# Mutating a nanobody against a NIPSNAP domain-containing protein

The target, a bacterial NIPSNAP domain-containing protein: MFYELRQYKIIDGKMEAFVELMETEIIPFQVGKGMVITGSFRGQDDSTTYVWMRRFNSEAEREQLYAAVYESDEWKTSFAPRVGELMDREGINVQRIVPTPRSVTQ

The starting nanobody, numbered sequentially: EVQLVESGGGLVQPGGSLTLSCAASGFTFSKAYMAWYRQAPGKKRELVAAITDLGVRNYMDSVKGRFTISRDNAKNSVYLQMNSLRAEDTAVYYCARISYRDSGALSWGQGTLVTVSS

Here is the predicted structure of the unmutated complex.
């Protein structure tokens, strides 16, 4: 079991559109495929930082859910091009993290 | 190993056209998302165009209507047709592979120089 801590750099001026896309379409779509999304955040002072978290029980589950989302027609025809216009892919940072034994988040 | 080899760059006058090509190897090309990026002197590298494995395309605003990305899966190649070229299009152009399995990681070619000069 692990989390992905995901940081994105959003193109300047595009954060509002990106958050709208994530909250109204992408996150519901990914949850509908079985993904567990535990947080979604934007920078308080940095207008280009977006951070979100996903939880997986195993690498095998992550691969299965990644296939269900990223190989879907919905992702390929709708979400991938729209995300590509809103964020800078060179700014993506993803870390795999696990909870400490007494973390409130498990 | 991932290898991306760009070609087709050169000197062109404003209003002219060029076609860039990228030959790819070391991965399953038909399942890959491919892109063209560019970097002008002293500027950050920026996305120009991208194409999904289903052929769905997207473009930066300044090139919409002038540039066309395409792919040929039989030749493991991606192309950028650049029309109505402007001085601000002068840059090194990079072919890139986007790996959504690897959290959106980018693999790069060596780049090809496009110079638009009167």
């Amino acid at each position: 079991m692990f989390y992905e801590l995901r940081q994105y750099k959003i193109i300047d001026g595009k954060m509002e559109a990106f958050v709208e896309l994530m909250e109204t379409e992408i996150i519901p779509f990914q949850v509908g495929k079985g993904m567990v999304i535990t947080g979604s955040f934007r920078g308080q002072d940095d207008s280009t930082t977006y951070v979100w978290m996903r939880r997986f029980n195993s690498e095998a589950e992550r691969e299965q859910l990644y296939a269900a989302v990223y190989e879907s027609d919905e992702w390929k025809t709708s979400f991938a091009p729209r995300v590509g216009e809103l964020m800078d892919r060179e700014g993506i940072n993803v870390q795999r993290i696990v909870p400490t034994p007494r973390s409130v988040t498990q | 190993e991932v290898q991306l080899v760009e070609s087709g760059g050169g000197l062109v006058q404003p209003g002219g056209s060029l076609t860039l090509s990228c030959a790819a190897s070391g991965f399953t090309f038909s399942k890959a998302y491919m892109a063209w990026y560019r970097q002008a002197p002293g500027k950050k590298r920026e996305l120009v165009a991208a194409i999904t494995d289903l052929g769905v395309r997207n473009y930066m605003d300044s090139v919409k209507g002038r540039f066309t990305i395409s792919r040929d899966n039989a030749k493991n190649s991606v192309y950028l047709q650049m029309n109505s070229l402007r001085a601000e299009d002068t840059a090194v152009y990079y072919c890139a592979r986007i790996s959504y399995r690897d959290s959106g990681a980018l693999s790069w070619g060596q780049g090809t120089l496009v110079t638009v000069s009167s």

However plausible, all structures and binding effects described here were computed, not measured.

Variant 1. Y33->W/Y100->E changed two binder tyrosines: Y33 in CDR1 rested on target K76 and A80, and Y100 in CDR3 on target Y70. The variant scored far below the starting design. No reliable binding position emerged. Extra bulk at 33 or the loss of the ring at 100 could have been responsible.

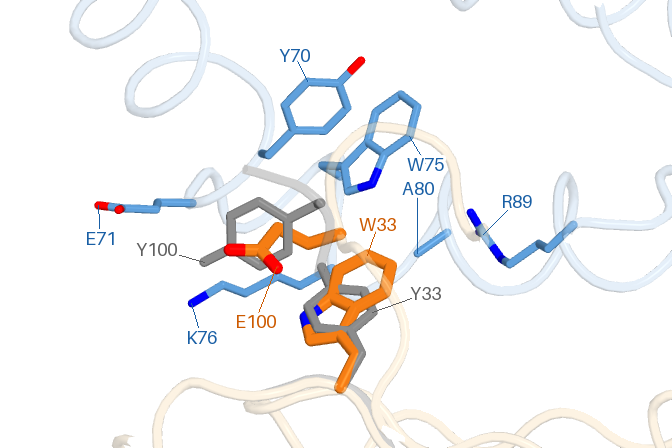
Y33->W/Y100->E laid onto the earlier pose near target Y70, K76 and A80, with old side chains gray, new ones orange and target residues blue. Here and below, any dashes link polar atoms that lie close in one sampled model; a bond that most other predictions lack is treated as absent in the text.

Variant 2. S103->I/A105->I enlarged two CDR3 residues, of which S103 touched target V94 and A105 had no lasting contact. Predicted binding was improved, making this the best design so far. I103 lay against target Y8, W75, M87 and I92 and made a backbone hydrogen bond to target R89, which I105 also touched. The added hydrophobic contact probably outweighed contacts lost by binder Y100 and L106, though neither mutation could be credited alone.

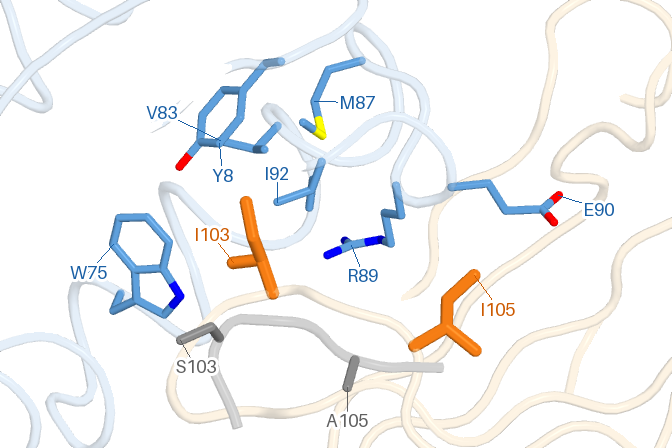
S103->I/A105->I near target Y8, W75, M87 and R89, with the old binder laid onto the new pose.

Variant 3. R101->Y replaced a CDR3 arginine that formed salt bridges with target E63 and E71. The modelled interaction got weaker. The tyrosine leaned on target Y66, Y70 and E71 and hydrogen-bonded to the last, which apparently did not make up for losing the positive charge between two glutamates.

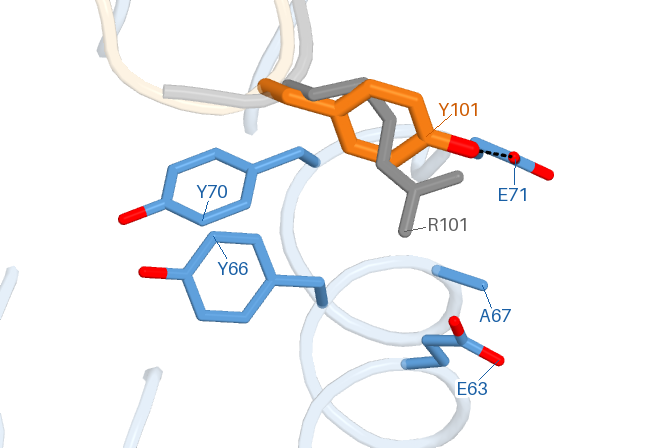
R101->Y with target E63, Y66, Y70 and E71.

Variant 4. L54->E put an acid in place of a CDR2 leucine lying against target K76. This variant was predicted to bind far worse, and it could not be placed reliably on the target. A nearby lysine does not guarantee a useful salt bridge: its long hydrocarbon stem may have suited leucine better.

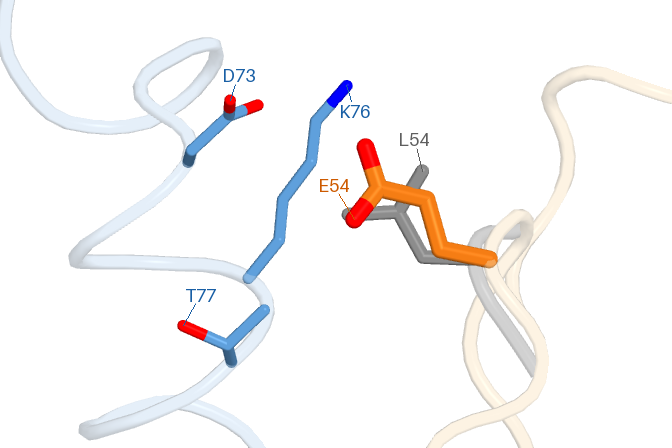
L54->E laid onto the earlier pose near target D73, K76 and T77.

Variant 5. L54->F/N58->L altered the same leucine, beside target K76, along with CDR2 residue N58, which touched target P81 and E85. Predicted binding was greatly reduced. The modelled complex was too uncertain to show whether the bulky ring, the loss of the polar amide or both were to blame.

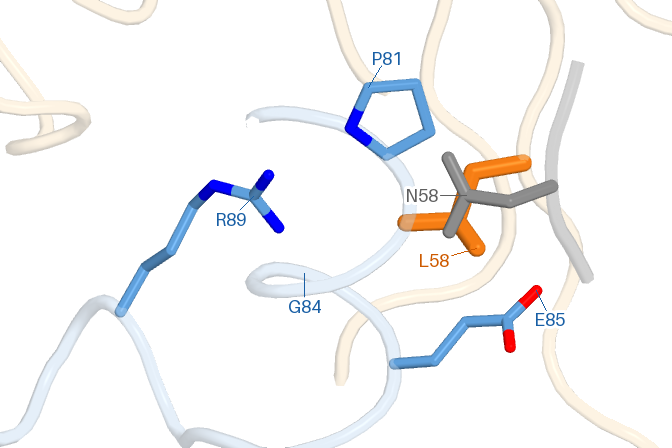
N58->L with target P81, G84, E85 and R89.

Variant 6. I105->T placed a smaller, more polar residue where CDR3 met target R89. The mutation was predicted to be very damaging and left no dependable pose. Both side chains are branched, so isoleucine's larger nonpolar surface was probably what mattered against the arginine.

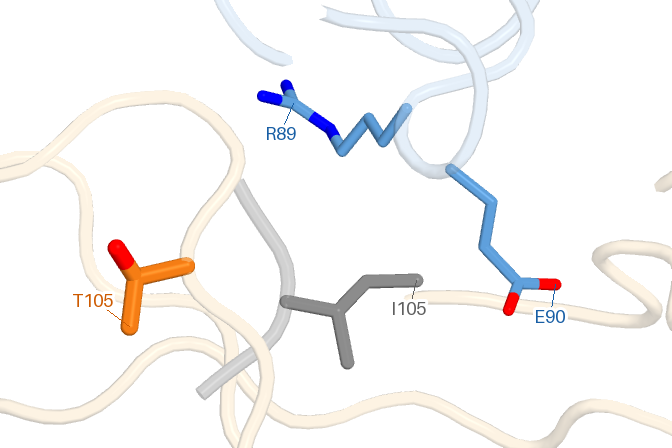
I105->T with target R89 and E90.

Variant 7. I103->D introduced a short acid in place of the CDR3 isoleucine nestled among target Y8, W75, M87 and I92. It scored far above variant 2 and became the best design so far. D103 formed a salt bridge with target R6, while binder Y100 and R101 gained contact with target Y70, and binder I105 with target E90. The gain likely came from both the charge pair and a repositioned loop.

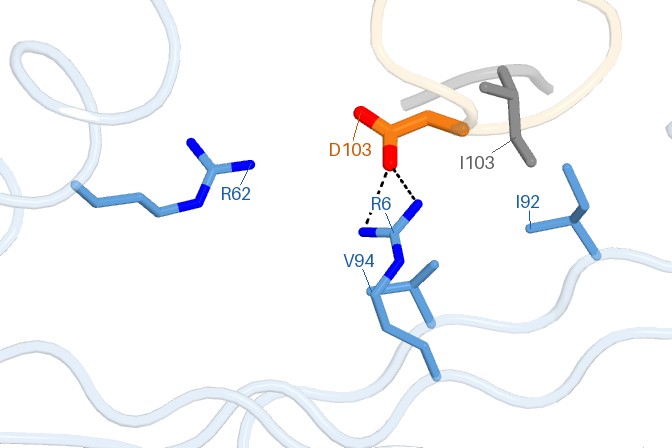
I103->D near target R6, R62, I92 and V94, with the old binder laid onto the new pose.

Variant 8. D103->F exchanged that aspartate, the partner of target R6, for an aromatic residue. The modelled interaction became much weaker. F103 touched target W75, A80, V83 and R89, but the salt bridge was gone. As with isoleucine, hydrophobic contact here seemed to be worth less than the arrangement aspartate supported.

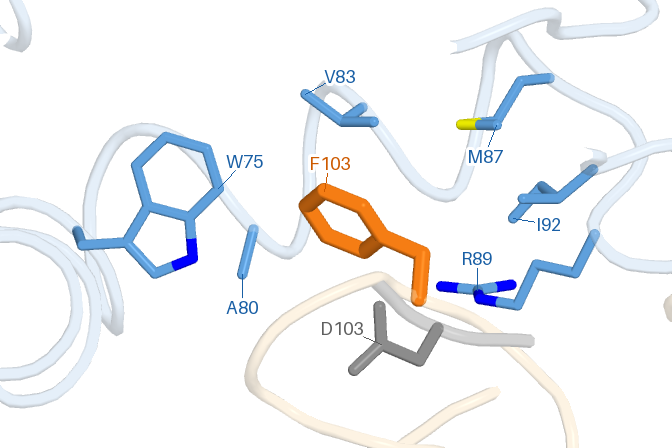
D103->F near target W75, A80, V83 and R89, with the old binder laid onto the new pose.

Variant 9. R101->V shortened the CDR3 arginine, which now bridged target E63 and E71, lay on target Y66 and Y70, and made a backbone hydrogen bond to target R6, while sitting near the like charge of target R62. The variant scored far below the best design so far. It had no convincing pose, plausibly because valine lacks both the reach and the charge to engage the glutamates.

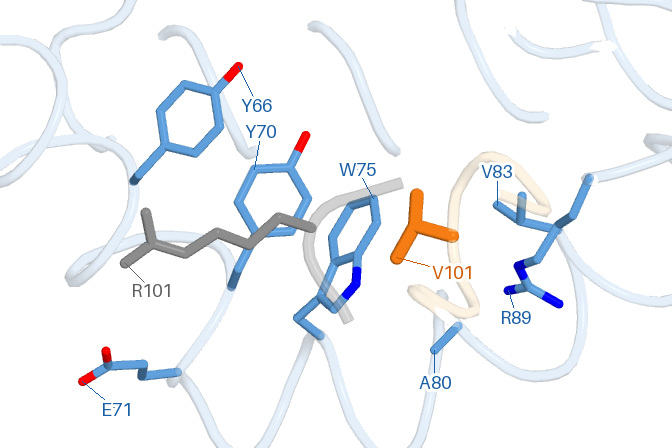
R101->V laid onto the earlier pose near target Y66, Y70 and E71.

Variant 10. R101->P substituted proline for the same arginine, with its links to the target's glutamates and tyrosines. Predicted binding was sharply reduced, and the binder's placement was uncertain. Besides removing the charge, proline restricts the backbone and lacks an amide hydrogen, which may have disturbed the loop.

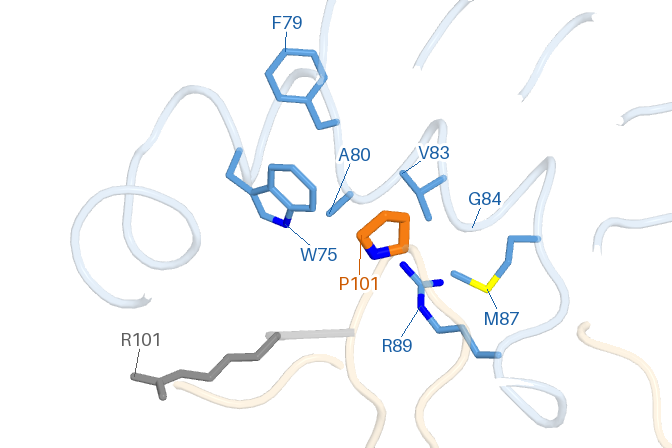
R101->P laid onto the earlier pose near target W75, A80 and V83.

Variant 11. D53->S changed a CDR2 aspartate that lay against target K76 and formed a salt bridge with it. The variant was predicted to bind worse. The neutral serine only grazed the lysine, suggesting that the charge pair had been useful.

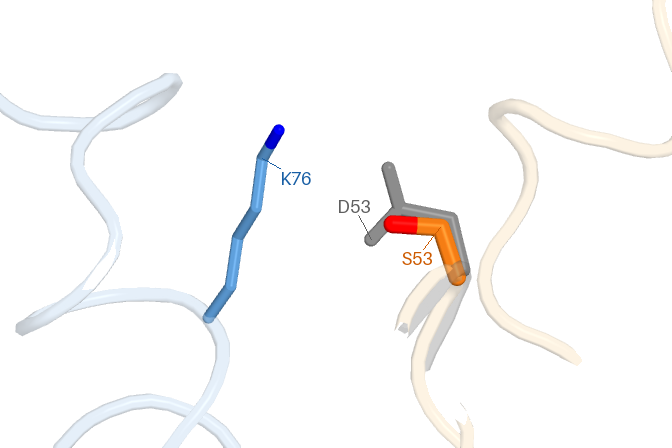
D53->S with target K76.

Variant 12. V56->Q lengthened a CDR2 residue touching target T77 and P81. Predicted binding was essentially unchanged, and the mutation was not kept. Q56 still touched target T77 but no longer P81, while binder K64 gained a salt bridge with target E85. These small changes may have balanced out.

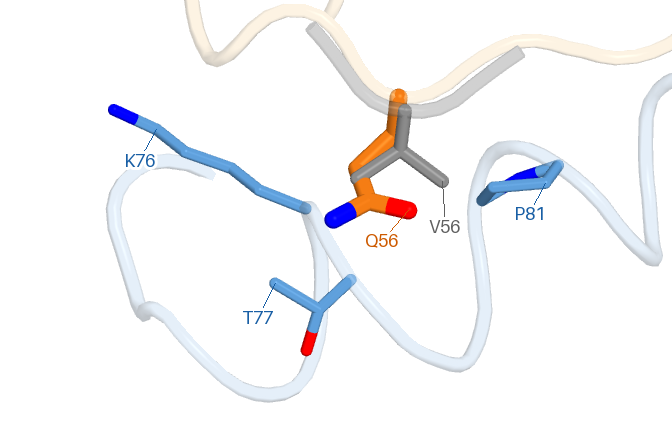
V56->Q with target K76, T77 and P81.

Variant 13. I98->D/I105->Q made two CDR3 isoleucines polar, the first resting on target R89 and the second on target E90. Together the mutations were predicted to be damaging. D98 added a salt bridge to target R89, but Q105 had no lasting contact, binder D102 lost its backbone hydrogen bond to target R6, and binder D103 came near the like charge of target E4. The new bridge apparently could not offset these costs, though the two mutations' effects could not be separated.

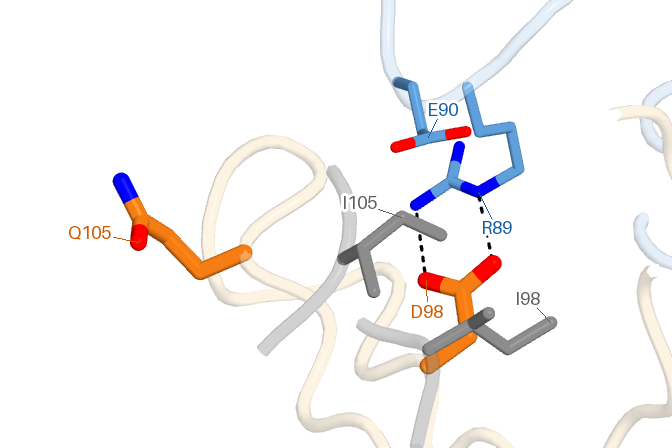
I98->D/I105->Q with target R89 and E90.

Variant 14. D103->Q swapped the CDR3 acid paired with target R6 for a longer, neutral amide. It was predicted to be advantageous and replaced variant 7 as the best design so far. Q103 made a backbone hydrogen bond to target R89. Binder Y33 gained a hydrogen bond to the backbone of target A80, and binder L47 and L54 reached target G84 and D73, respectively. The salt bridge and several other CDR3 contacts were lost, so the benefit probably lay in how the whole binder settled.

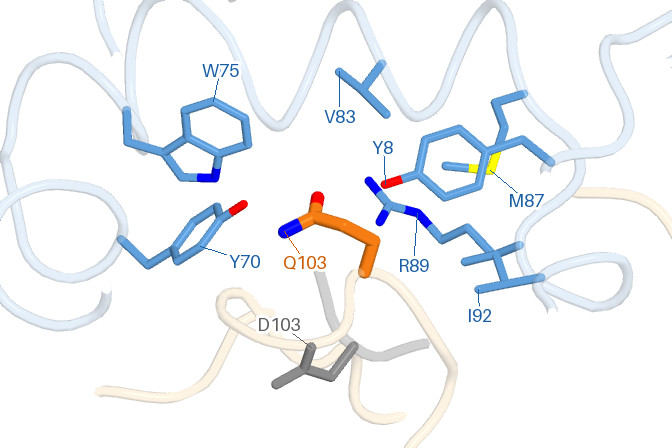
D103->Q near target Y8, W75, M87 and R89, with the old binder laid onto the new pose.

Variant 15. Y33->R replaced the CDR1 tyrosine that touched target A80 and hydrogen-bonded to its backbone. The result scored far below the best design so far. Arginine kept both interactions but sat close to target R89, and binder Y100 and R101 lost contact with target A80 and Y70, respectively. Repulsion between positive charges was a likely cause.

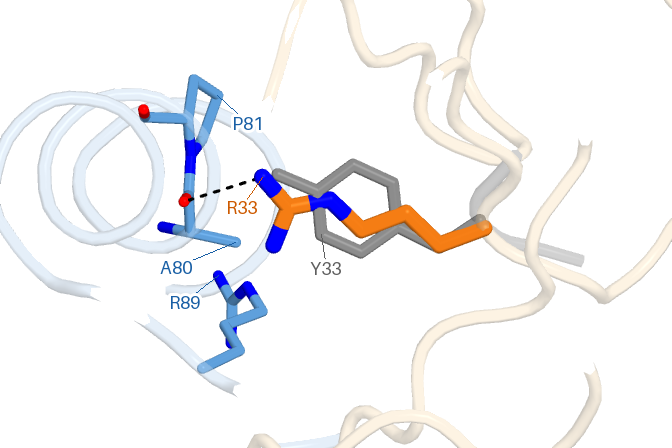
Y33->R with target A80, P81 and R89.

Variant 16. Y59->K changed a CDR2 residue that only brushed target E85. The mutation was predicted to be tolerated, with no clear gain, and was not carried forward. Lysine likewise hardly reached that glutamate, although binder M60 now touched it. Position 59 was probably too peripheral to matter much.

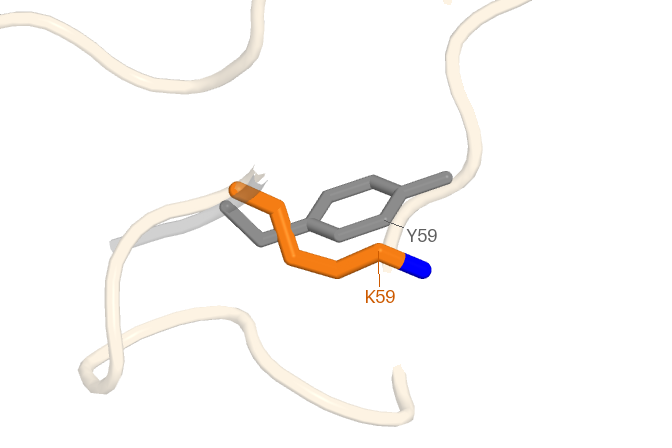
Y59->K, with no target residue close enough to be drawn.

Variant 17. I105->R put a long, positive side chain where the CDR3 isoleucine lay on target R89. The modelled interaction got far weaker. R105 found no steady partner, and although some contacts formed elsewhere, binder Y33 lost its hydrogen bond and binder K44 its salt bridge with target D88. Like threonine, arginine gave up a nonpolar contact, and it may also have been repelled by target R89.

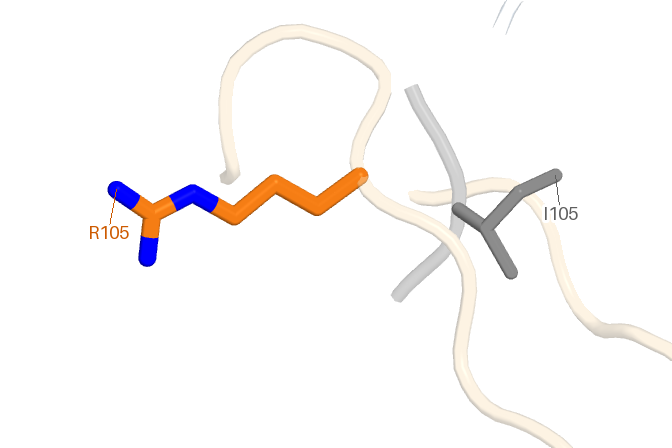
I105->R, with the old binder laid onto the new pose and no target residue close enough to be drawn.

Variant 18. Q103->E placed a negative charge on the CDR3 residue that made a backbone hydrogen bond to target R89. Predicted binding was reduced. Yet E103 kept that bond, added a salt bridge to the same arginine, hydrogen-bonded to target W75 and touched target V83 and M87. The contacts did not explain the result, though partly burying a charge may have carried a cost.

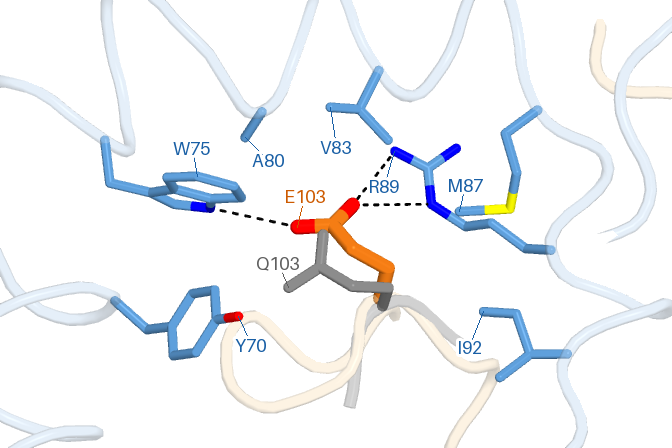
Q103->E with target W75, V83, M87 and R89.

The best design overall was variant 14, which carried S103->Q/A105->I and was predicted to bind far better than the start, in a confidently modelled complex.

Its sequence: EVQLVESGGGLVQPGGSLTLSCAASGFTFSKAYMAWYRQAPGKKRELVAAITDLGVRNYMDSVKGRFTISRDNAKNSVYLQMNSLRAEDTAVYYCARISYRDQGILSWGQGTLVTVSS

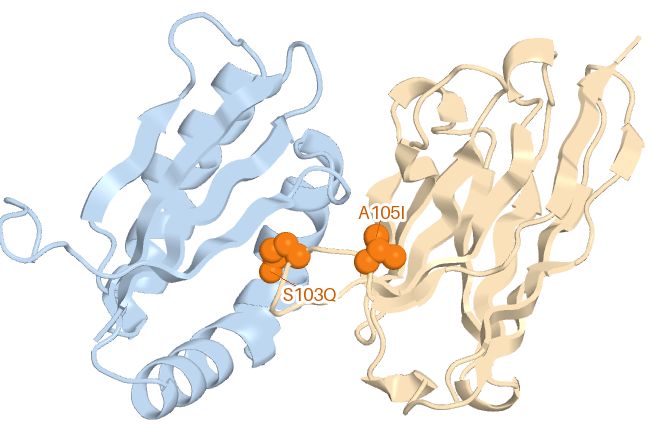
The final complex, with the target pale blue, the binder pale orange and the side chains that differ from the start as orange spheres.

Against this target, the predictions favored an interface led by CDR3. Binder position 101 did best with a long, positive arginine near target Y66, Y70 and the neighboring glutamates, and position 105 with a nonpolar isoleucine, which joined binder I98 on target R89. Position 103 preferred glutamine, with aspartate also well ahead of isoleucine and phenylalanine. Outside CDR3, the predictions favored keeping binder Y33 against target A80, and the acidic D53 and aliphatic L54 against target K76. Framework residues K44, R45 and W108 met target D88 and E90 but were never varied, while binder positions 56 and 59 tolerated the changes tried.

The predictions argued against positive charges at binder positions 33 and 105, both near target R89, against polar residues at 105 or an acid at 54, and against removing the charges at 53 and 101. An extra salt bridge or hydrophobic contact did not by itself ensure better predicted binding, so each mutation had to be judged across the whole interface.